# Tuning a two-helix minibinder against RsmD, one mutation at a time

The target is RsmD, the bacterial 16S rRNA (guanine(966)-N(2))-methyltransferase, an enzyme that methylates one guanine of the small-subunit ribosomal RNA.

Target sequence: MRIIAGEWRGRAIAAPSGDATRPTSDRAREALFSMLASRLGSFEGLRVADLFAGTGALGLEALSRGAAHCSFVEQDRAAVETLRGNVAKLGAGDRADVRAQSALHPLPGPFDLLLIDPPYASGLGGEALAAWRGTLAPGAWVSVETGARETVAAEGFTLEAERSYGKAKISLLTRDA

The starting design is a 67-residue minibinder.

Starting binder: SKEELIKEIRQVIRQIADARWRLYRLYQEAAARGASPRLVESMAEIIEFLFRLRRRYGRLLQELKAA

Backbone model:
């Protein structure tokens, strides 16, 4: 798995155990960040939270593109160990906060960008949206990855864009006033 | 040069983001301590303006890189 753009472009990071990086996974991540760049204009100086972070691919990409800080939330111990290894490998320690806890328990914030990639067909994406709504700065953006047929329960949010990529769907949202 | 201009615009974007972050912290503290609704609302409006300004400079940066 490789960082796509920015300071760490082309750098390898550890993949989840069992599988190498797959082309559709890379395409989905590339498409997500292209959509975000269009909405955000730039990642420079943003404060990011990466929920269900796994190995940190999404949050590390945001940092590589100029985000000031990323909080990574992941409860699986093996994934947290891999994530901390990736943070160390890239020298990202100053800008990364790795929290070994449930993504349904929000951090204090504020955040400009929330990246949510929950287990497929779990419904946890909508639960995380509800739990983290209060942590979002005015003008913040949220991405949620779900299964292609899964509806995101997003009370208090406006759906701004939605695109399907194979069996997955990316939804971009903003918080209602 | 174009490269120097890009570097300067990136620095401006970082400065705006930092100012917005500082003001947001103050806004949260003021709200928690029961500051006047007018003051809290004024801080919120400035925070939103800084977000929009940062975004506009981000778009300028993308236009410059594409030129």
């Amino acid at each position: 798995m490789r960082i796509i753009a920015g300071e760490w472009r082309g750098r390898a990071i550890a993949a989840p155990s069992g599988d190498a990086t797959r082309p559709t996974s890379d395409r989905a991540r590339e498409a997500l960040f292209s959509m975000l760049a269009s909405r955000l204009g730039s990642f420079e100086g943003l404060r990011v939270a990466d929920l269900f972070a796994g190995t940190g691919a999404l949050g590390l990409e945001a940092l590589s593109r100029g985000a000031a800080h990323c909080s990574f939330v992941e409860q699986d111990r093996a994934a947290v160990e891999t994530l901390r290894g990736n943070v160390a490998k890239l020298g990202a320690g100053d800008r990364a906060d790795v929290r070994a806890q449930s993504a349904l328990h929000p951090l204090p914030g504020p955040f400009d960008l929330l990246l949510i990639d929950p287990p497929y067909a779990s419904g946890l994406g909508g639960e995380a949206l509800a739990a983290w709504r209060g942590t979002l700065a005015p003008g913040a953006w949220v991405s949620v990855e779900t299964g292609a047929r899964e509806t995101v329960a997003a009370e208090g949010f406006t759906l701004e864009a939605e695109r399907s990529y194979g069996k997955a769907k990316i939804s971009l949202l903003t918080r209602d006033a | 040069s174009k490269e120097e201009l890009i570097k300067e615009i990136r620095q401006v974007i970082r400065q705006i983001a930092d100012a917005r972050w500082r003001l947001y912290r103050l806004y949260q503290e003021a709200a928690a301590r029961g500051a006047s609704p007018r003051l809290v609302e004024s801080m919120a409006e400035i925070i939103e303006f800084l977000f929009r300004l940062r975004r506009r400079y981000g778009r300028l940066l993308q236009e410059l890189k594409a030129a």

All structures here are computed, and so is every outcome: each comes from a structure prediction model's score for the interface, and no experiment has confirmed any of them.

The starting design lays two helices against the target. On helix 1, R10 and R14 form salt bridges with the target's E44, and I13 rests on the same residue. A17 sits against the target's G45. Further along, R20 pairs with D112 and hydrogen-bonds to the backbone of P138, W21 covers R47 and P110, and Y24 lies over P110, A137 and P138.

On helix 2, I47 meets P138 and F51 meets G139. R54, R55 and Q62 reach backbone groups in the target's 39–42 stretch, and R54 also contacts L46. So the site offers an acidic spot, a proline-rich greasy patch and a loop with exposed backbone. Each candidate below is compared with the incumbent, the best design so far.

## 1. R55Y + G58H

Both mutations are on helix 2. In the starting design, R55 hydrogen-bonds to the backbone of the target's R39, while G58 only brushes G41 and S42. With R55Y + G58H in place, the binder is predicted to underperform the incumbent by a wide margin, so the starting design stays. The model doesn't settle on a reliable placement, so there are no new contacts to read. One plausible reason is that two bulky rings crowd a spot where a glycine had sat close to the target, but the pair can't tell us which mutation matters more.

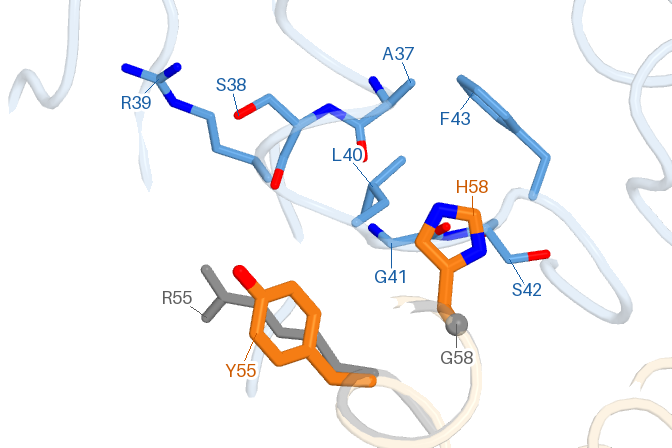
R55Y and G58H laid onto the earlier design's pose, near target residues R39, L40, G41 and S42, with old side chains gray, new ones orange and the target's residues blue. Here and below, any dashes link polar atoms that lie close in one sampled model; the description keeps to bonds found in a majority of the models.

## 2. W21F

W21, on helix 1, covers the target's R47 and P110. This candidate swaps one aromatic for a smaller one. According to the prediction, the W21F variant binds the target about as well as the incumbent, which is kept. F21 still covers both R47 and P110, so a flat aromatic face is probably what counts here, more than the extra size of tryptophan.

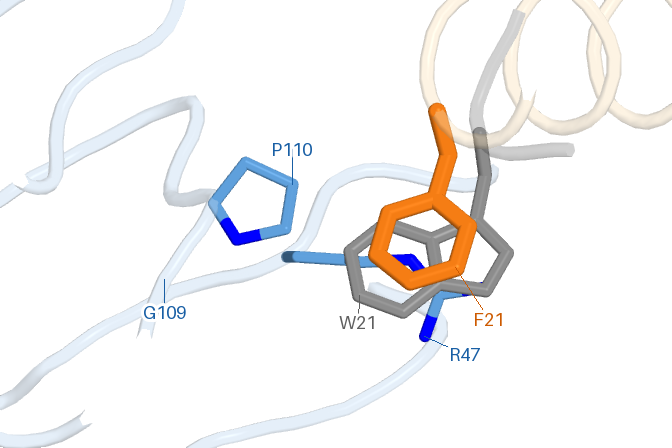
W21F beside target residues R47, G109 and P110.

## 3. R55K + R59N

Back on helix 2, R55 holds the backbone of the target's R39, and R59 makes only a marginal contact with G41. Once the R55K + R59N variant is adopted, the binder is expected to bind the target much as before, and the incumbent doesn't change. K55 keeps the hydrogen bond to R39's backbone and also leans on L40, while N59 is as marginal as R59 was. Lysine is long and positively charged like arginine, which likely explains why the swap is tolerated.

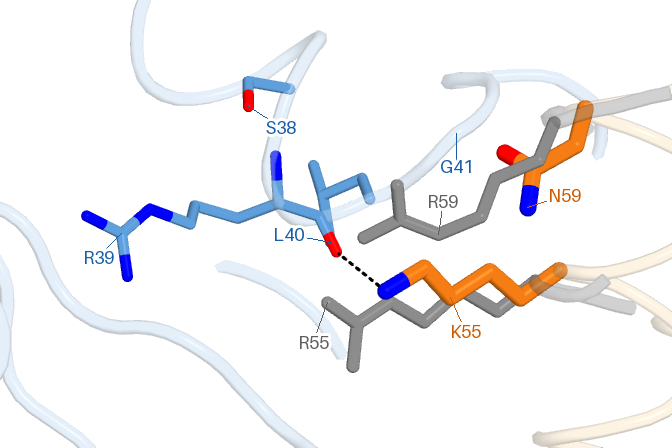
R55K and R59N near target residues S38, R39, L40 and G41.

## 4. A17R + Y24H

Both positions are on helix 1. A17 is a small residue against the target's G45, and Y24 covers P110, A137 and P138. With A17R + Y24H in place, the binder is predicted to underperform the incumbent, which stays. The modelled pose is too uncertain to give contacts for either new residue. Histidine is smaller and more polar than tyrosine, so it may suit the proline patch less well, but A17R came along with it and the blame can't be divided.

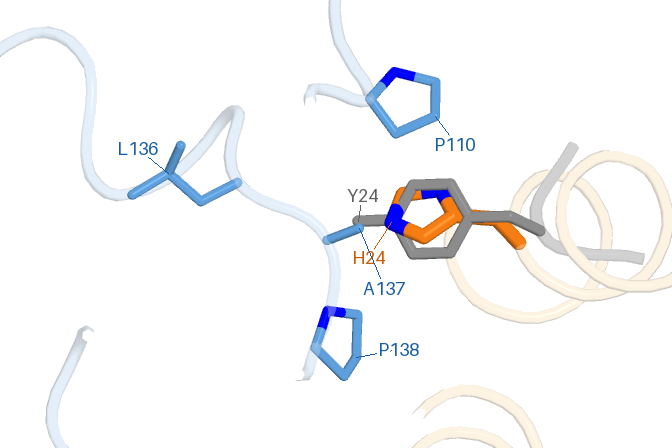
Y24H near target residues P110, L136, A137 and P138.

## 5. Q28V

Q28 sits further along helix 1 and just grazes the target's P110. According to the prediction, the Q28V variant binds the target no differently from the incumbent, so the mutation isn't carried forward. V28 has no lasting contact with the target. Little was lost because there was probably little there to lose.

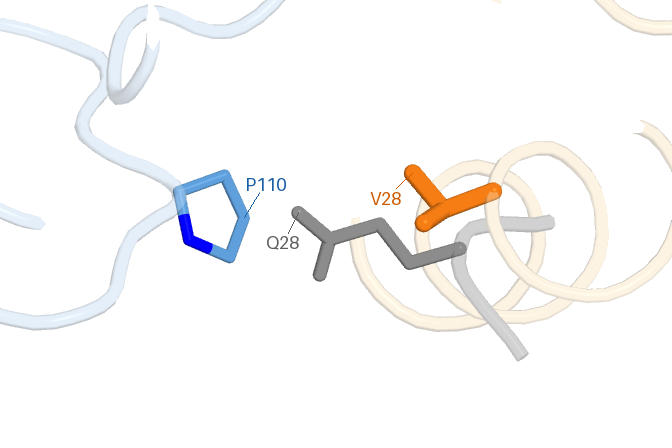
Q28V near target residue P110.

## 6. Y24F + R59N

Y24 covers the target's P110, A137 and P138, and R59 has its marginal contact with G41. Once the Y24F + R59N variant is adopted, the binder is expected to bind the target about as before, and the incumbent is kept. F24 holds all three of the old contacts and adds L136. E48 now touches P138, while R14 loses its packing against E44. The likely reading is that the tyrosine's hydroxyl isn't needed on this mostly nonpolar patch.

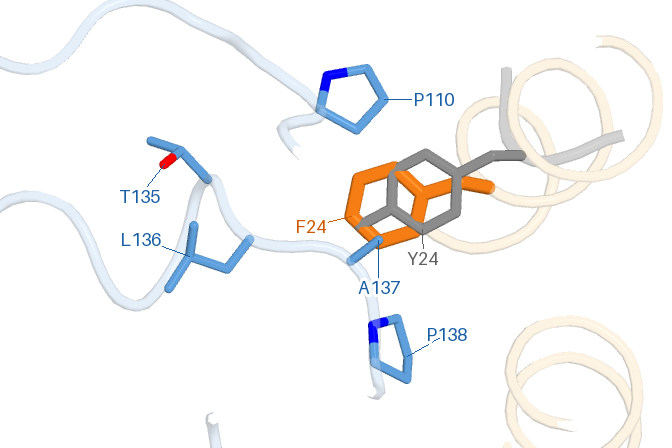
Y24F over target residues P110, T135, L136, A137 and P138.

## 7. R55Q + G58Y

This candidate returns to the two helix 2 positions of the first one. R55 hydrogen-bonds to the backbone of the target's R39, and G58 lies close to G41 and S42. With R55Q + G58Y in place, the binder is predicted to fall far short of the incumbent, which stays. Again the model gives no dependable pose to read. Both candidates that replaced G58 put something much larger there, so crowding is a fair suspicion, though R55 changed each time as well.

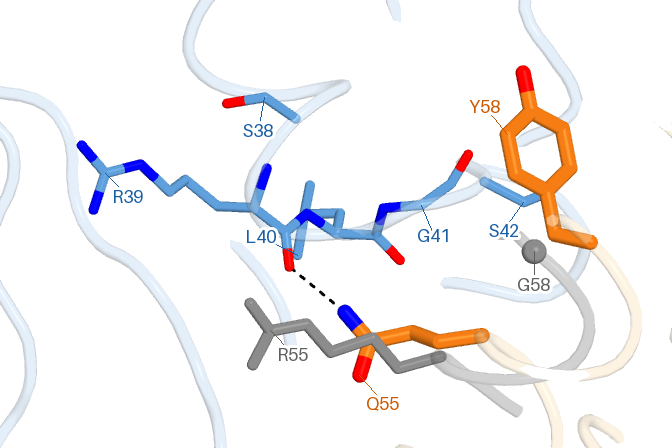
R55Q and G58Y near target residues S38, R39, L40, G41 and S42.

## 8. Y24F + E48V

Y24 has its familiar place over P110, A137 and P138. E48, on helix 2, has no lasting contact with the target. According to the prediction, the Y24F + E48V variant binds the target better than the incumbent. Both mutations are carried forward.

F24 now touches T135 and L136 as well as the original three residues, and V48 rests on P138. Y27 also reaches P138 and R54 gains the backbone of E44, while F51 lets go of G139. Trading a charged side chain for a greasy one beside a proline is a sensible explanation, but E48V wasn't tested alone, so its share is unproven.

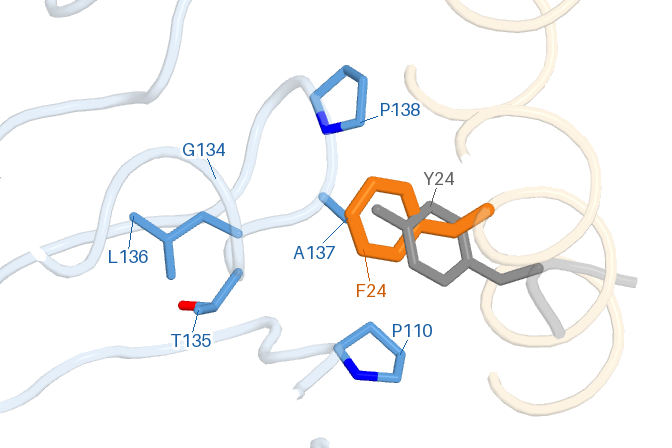
Y24F over target residues P110, G134, T135, L136, A137 and P138.

## 9. G58Q

Here position 58 changes alone. G58 skims the target's G41 and S42. Once the G58Q variant is adopted, the binder is expected to bind the target far more loosely, so the incumbent stays. Oddly, Q58 shows more contacts than glycine did: it touches G41 and S42 and hydrogen-bonds to S42, as R54 now does too. Against that, R10 loses its packing on E44 and Q62 loses the backbone of G41. These changes don't fully explain so large a drop, but a side chain at this close approach may cost more than its contacts return.

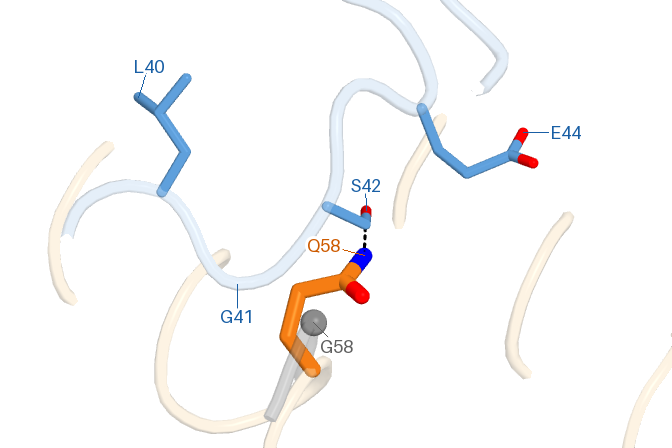
G58Q near target residues L40, G41, S42 and E44.

## 10. V48I

V48, now part of the incumbent, sits on the target's P138. With V48I in place, the binder is predicted to match the incumbent, and valine is kept. I48 still meets P138 and its extra carbon reaches A177. The added contact is small, and either greasy side chain seems to serve.

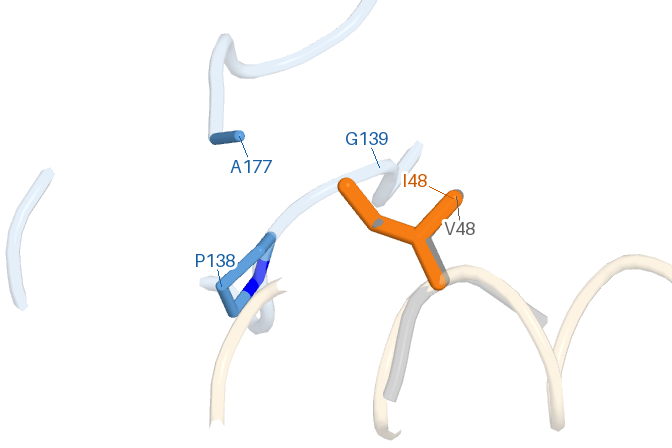
V48I near target residues P138, G139 and A177.

## 11. Q62E

Q62, on helix 2, hydrogen-bonds to the backbone of the target's G41. According to the prediction, the Q62E variant binds the target better than the incumbent, and it becomes the new one. E62 moves its attention to S42, with both a hydrogen bond and packing. Elsewhere W21 picks up F111 and D112, and A44 meets A177, while R14 loses its packing on E44 and A17 its contact with G45. A carboxylate is a strong partner for a serine hydroxyl, which may be part of the reason, though the contacts shift as much as they grow.

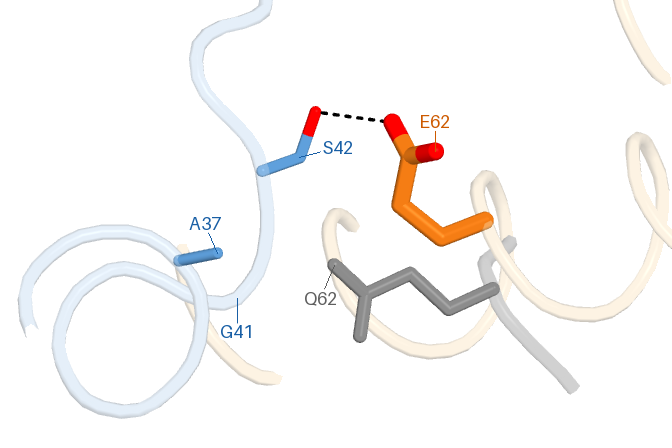
Q62E near target residues A37, G41 and S42.

## 12. E62W

The same position changes again, this time from the E62 that bonds with and rests on the target's S42. Once the E62W variant is adopted, the binder is expected to bind the target much more loosely, so E62 stays. W62 finds no lasting contact with the target, and W21 and A44 lose the contacts they had just gained, although A17 regains G45. Tryptophan is large and mostly nonpolar, so it probably makes a poor substitute for a compact, charged group beside a serine.

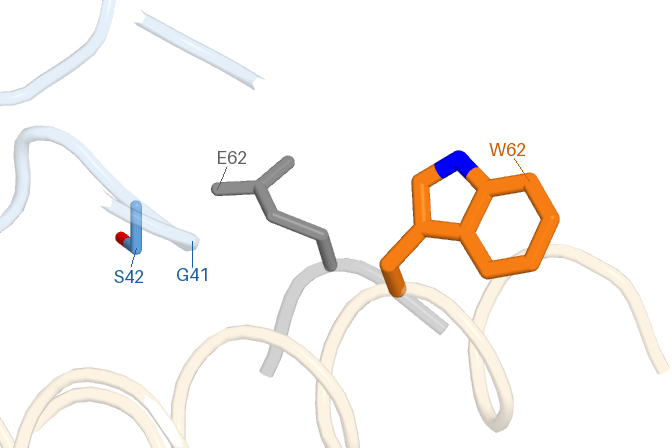
E62W near target residues G41 and S42.

## 13. R10M

R10, on helix 1, forms a salt bridge with the target's E44 and packs against it. With R10M in place, the binder is predicted to match the incumbent, which is kept. M10 still lies against E44 but can't form the salt bridge, and A44 loses A177. An exposed salt bridge often adds little net benefit, which would fit this result.

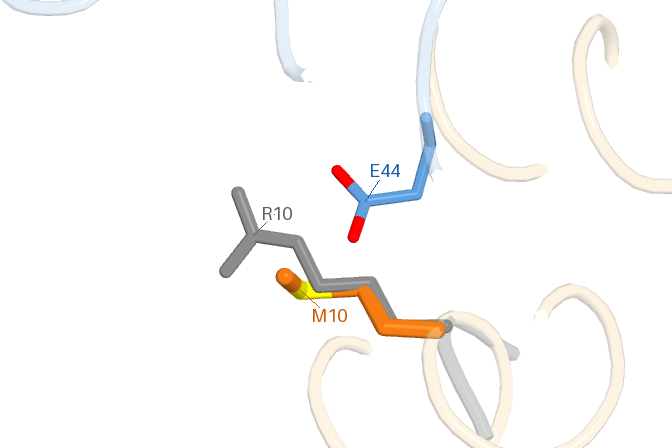
R10M beside target residue E44.

## 14. A17M

A17 now has only a faint contact with the target's G45. According to the prediction, the A17M variant binds the target far better than the incumbent, so M17 is carried forward. M17 rests on D112, and F51 recovers G139. In exchange, R14 loses its salt bridge with E44, W21 loses F111 and F51 loses W141. The likely gain is that a long, flexible, nonpolar side chain fills space that alanine left empty, though the contact list alone wouldn't suggest so large an effect.

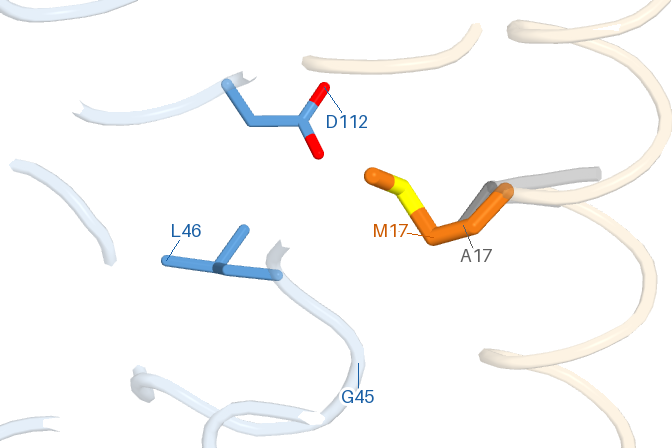
A17M near target residues G45, L46 and D112.

## 15. R55K

In this incumbent R55 leans on the target's L40. Once the R55K variant is adopted, the binder is expected to bind the target as before, and arginine stays. K55 hydrogen-bonds to the backbone of R39 and touches both R39 and L40, but the binder's R25 now sits near the target's R47, like charge facing like. Those effects may roughly cancel.

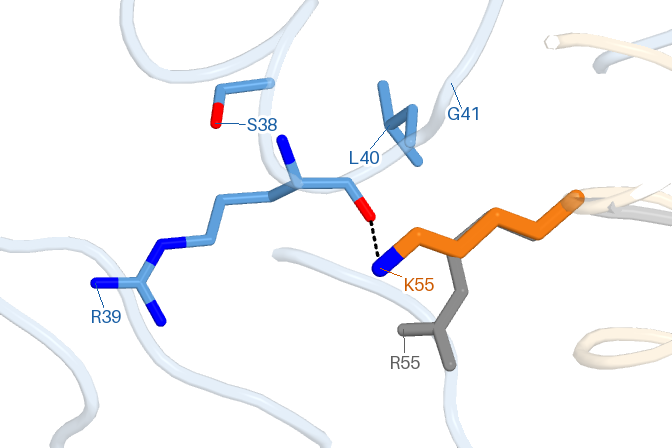
R55K near target residues S38, R39, L40 and G41.

## 16. R54Y

R54, on helix 2, hydrogen-bonds to the backbone of the target's L40, S42 and E44 and packs against L46. With R54Y in place, the binder is predicted to underperform the incumbent, so R54 remains. Y54 keeps the bonds to S42 and E44 and touches E44 and L46, but loses the one to L40. F51 also gives up D112 and G139 for W141, while R55 regains R39's backbone. Tyrosine has fewer hydrogen-bonding groups than arginine, which probably makes it a weaker match for this stretch of backbone.

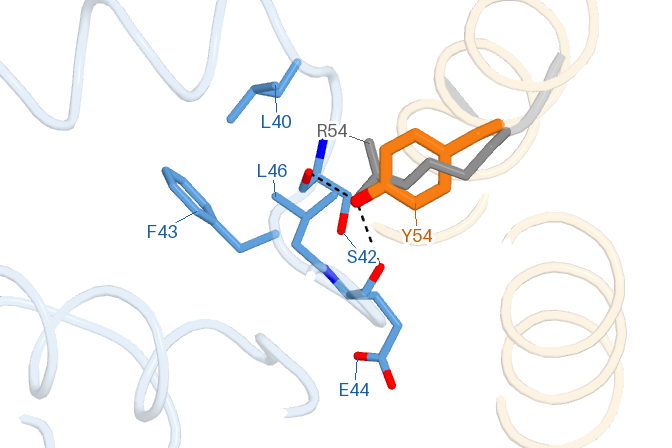
R54Y near target residues L40, S42, F43, E44 and L46.

## The final design

The best design overall is the incumbent from candidate 14, carrying A17M, Y24F, E48V and Q62E. It is predicted to bind far better than the starting design, with a confident modelled interface.

Final binder: SKEELIKEIRQVIRQIMDARWRLFRLYQEAAARGASPRLVESMAEIIVFLFRLRRRYGRLLEELKAA

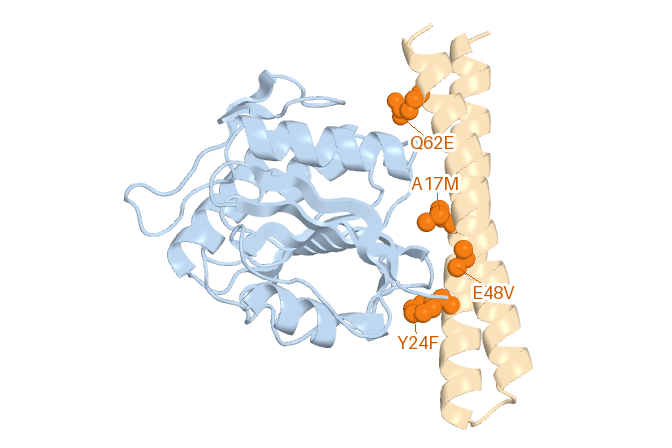
The whole final complex, with the target in pale blue, the binder in pale orange and the side chains that differ from the start as orange spheres.

## What this target wants from a binder

The predictions favor a greasy, partly aromatic surface over the target's P110 and P138. Positions 21 and 24 carry much of it: phenylalanine does as well as tryptophan at 21, and at 24 it works in both pairs that included it. Histidine at 24 looks doubtful, but it was only tried alongside A17R. At 48, valine and isoleucine score alike, and a nonpolar residue seems preferable to glutamate, with the caveat that E48V arrived together with Y24F.

Position 17 favors methionine over alanine. The arginine tried there came with Y24H, so its own effect is unknown.

Along the target's 39–44 stretch, the predictions favor side chains that can hydrogen-bond. Arginine is the better choice at 54, and glutamate at 62, ahead of glutamine and far ahead of tryptophan. At 55, arginine and lysine are interchangeable; tyrosine and glutamine appeared only in failing pairs that also changed G58.

G58 itself is best left alone, since even glutamine, tested by itself, is predicted to be very costly. Positions 10, 28 and 59 look forgiving to the changes tried, so they are reasonable places to adjust other properties. The broader caution is that added contacts don't guarantee a better prediction, as G58Q shows.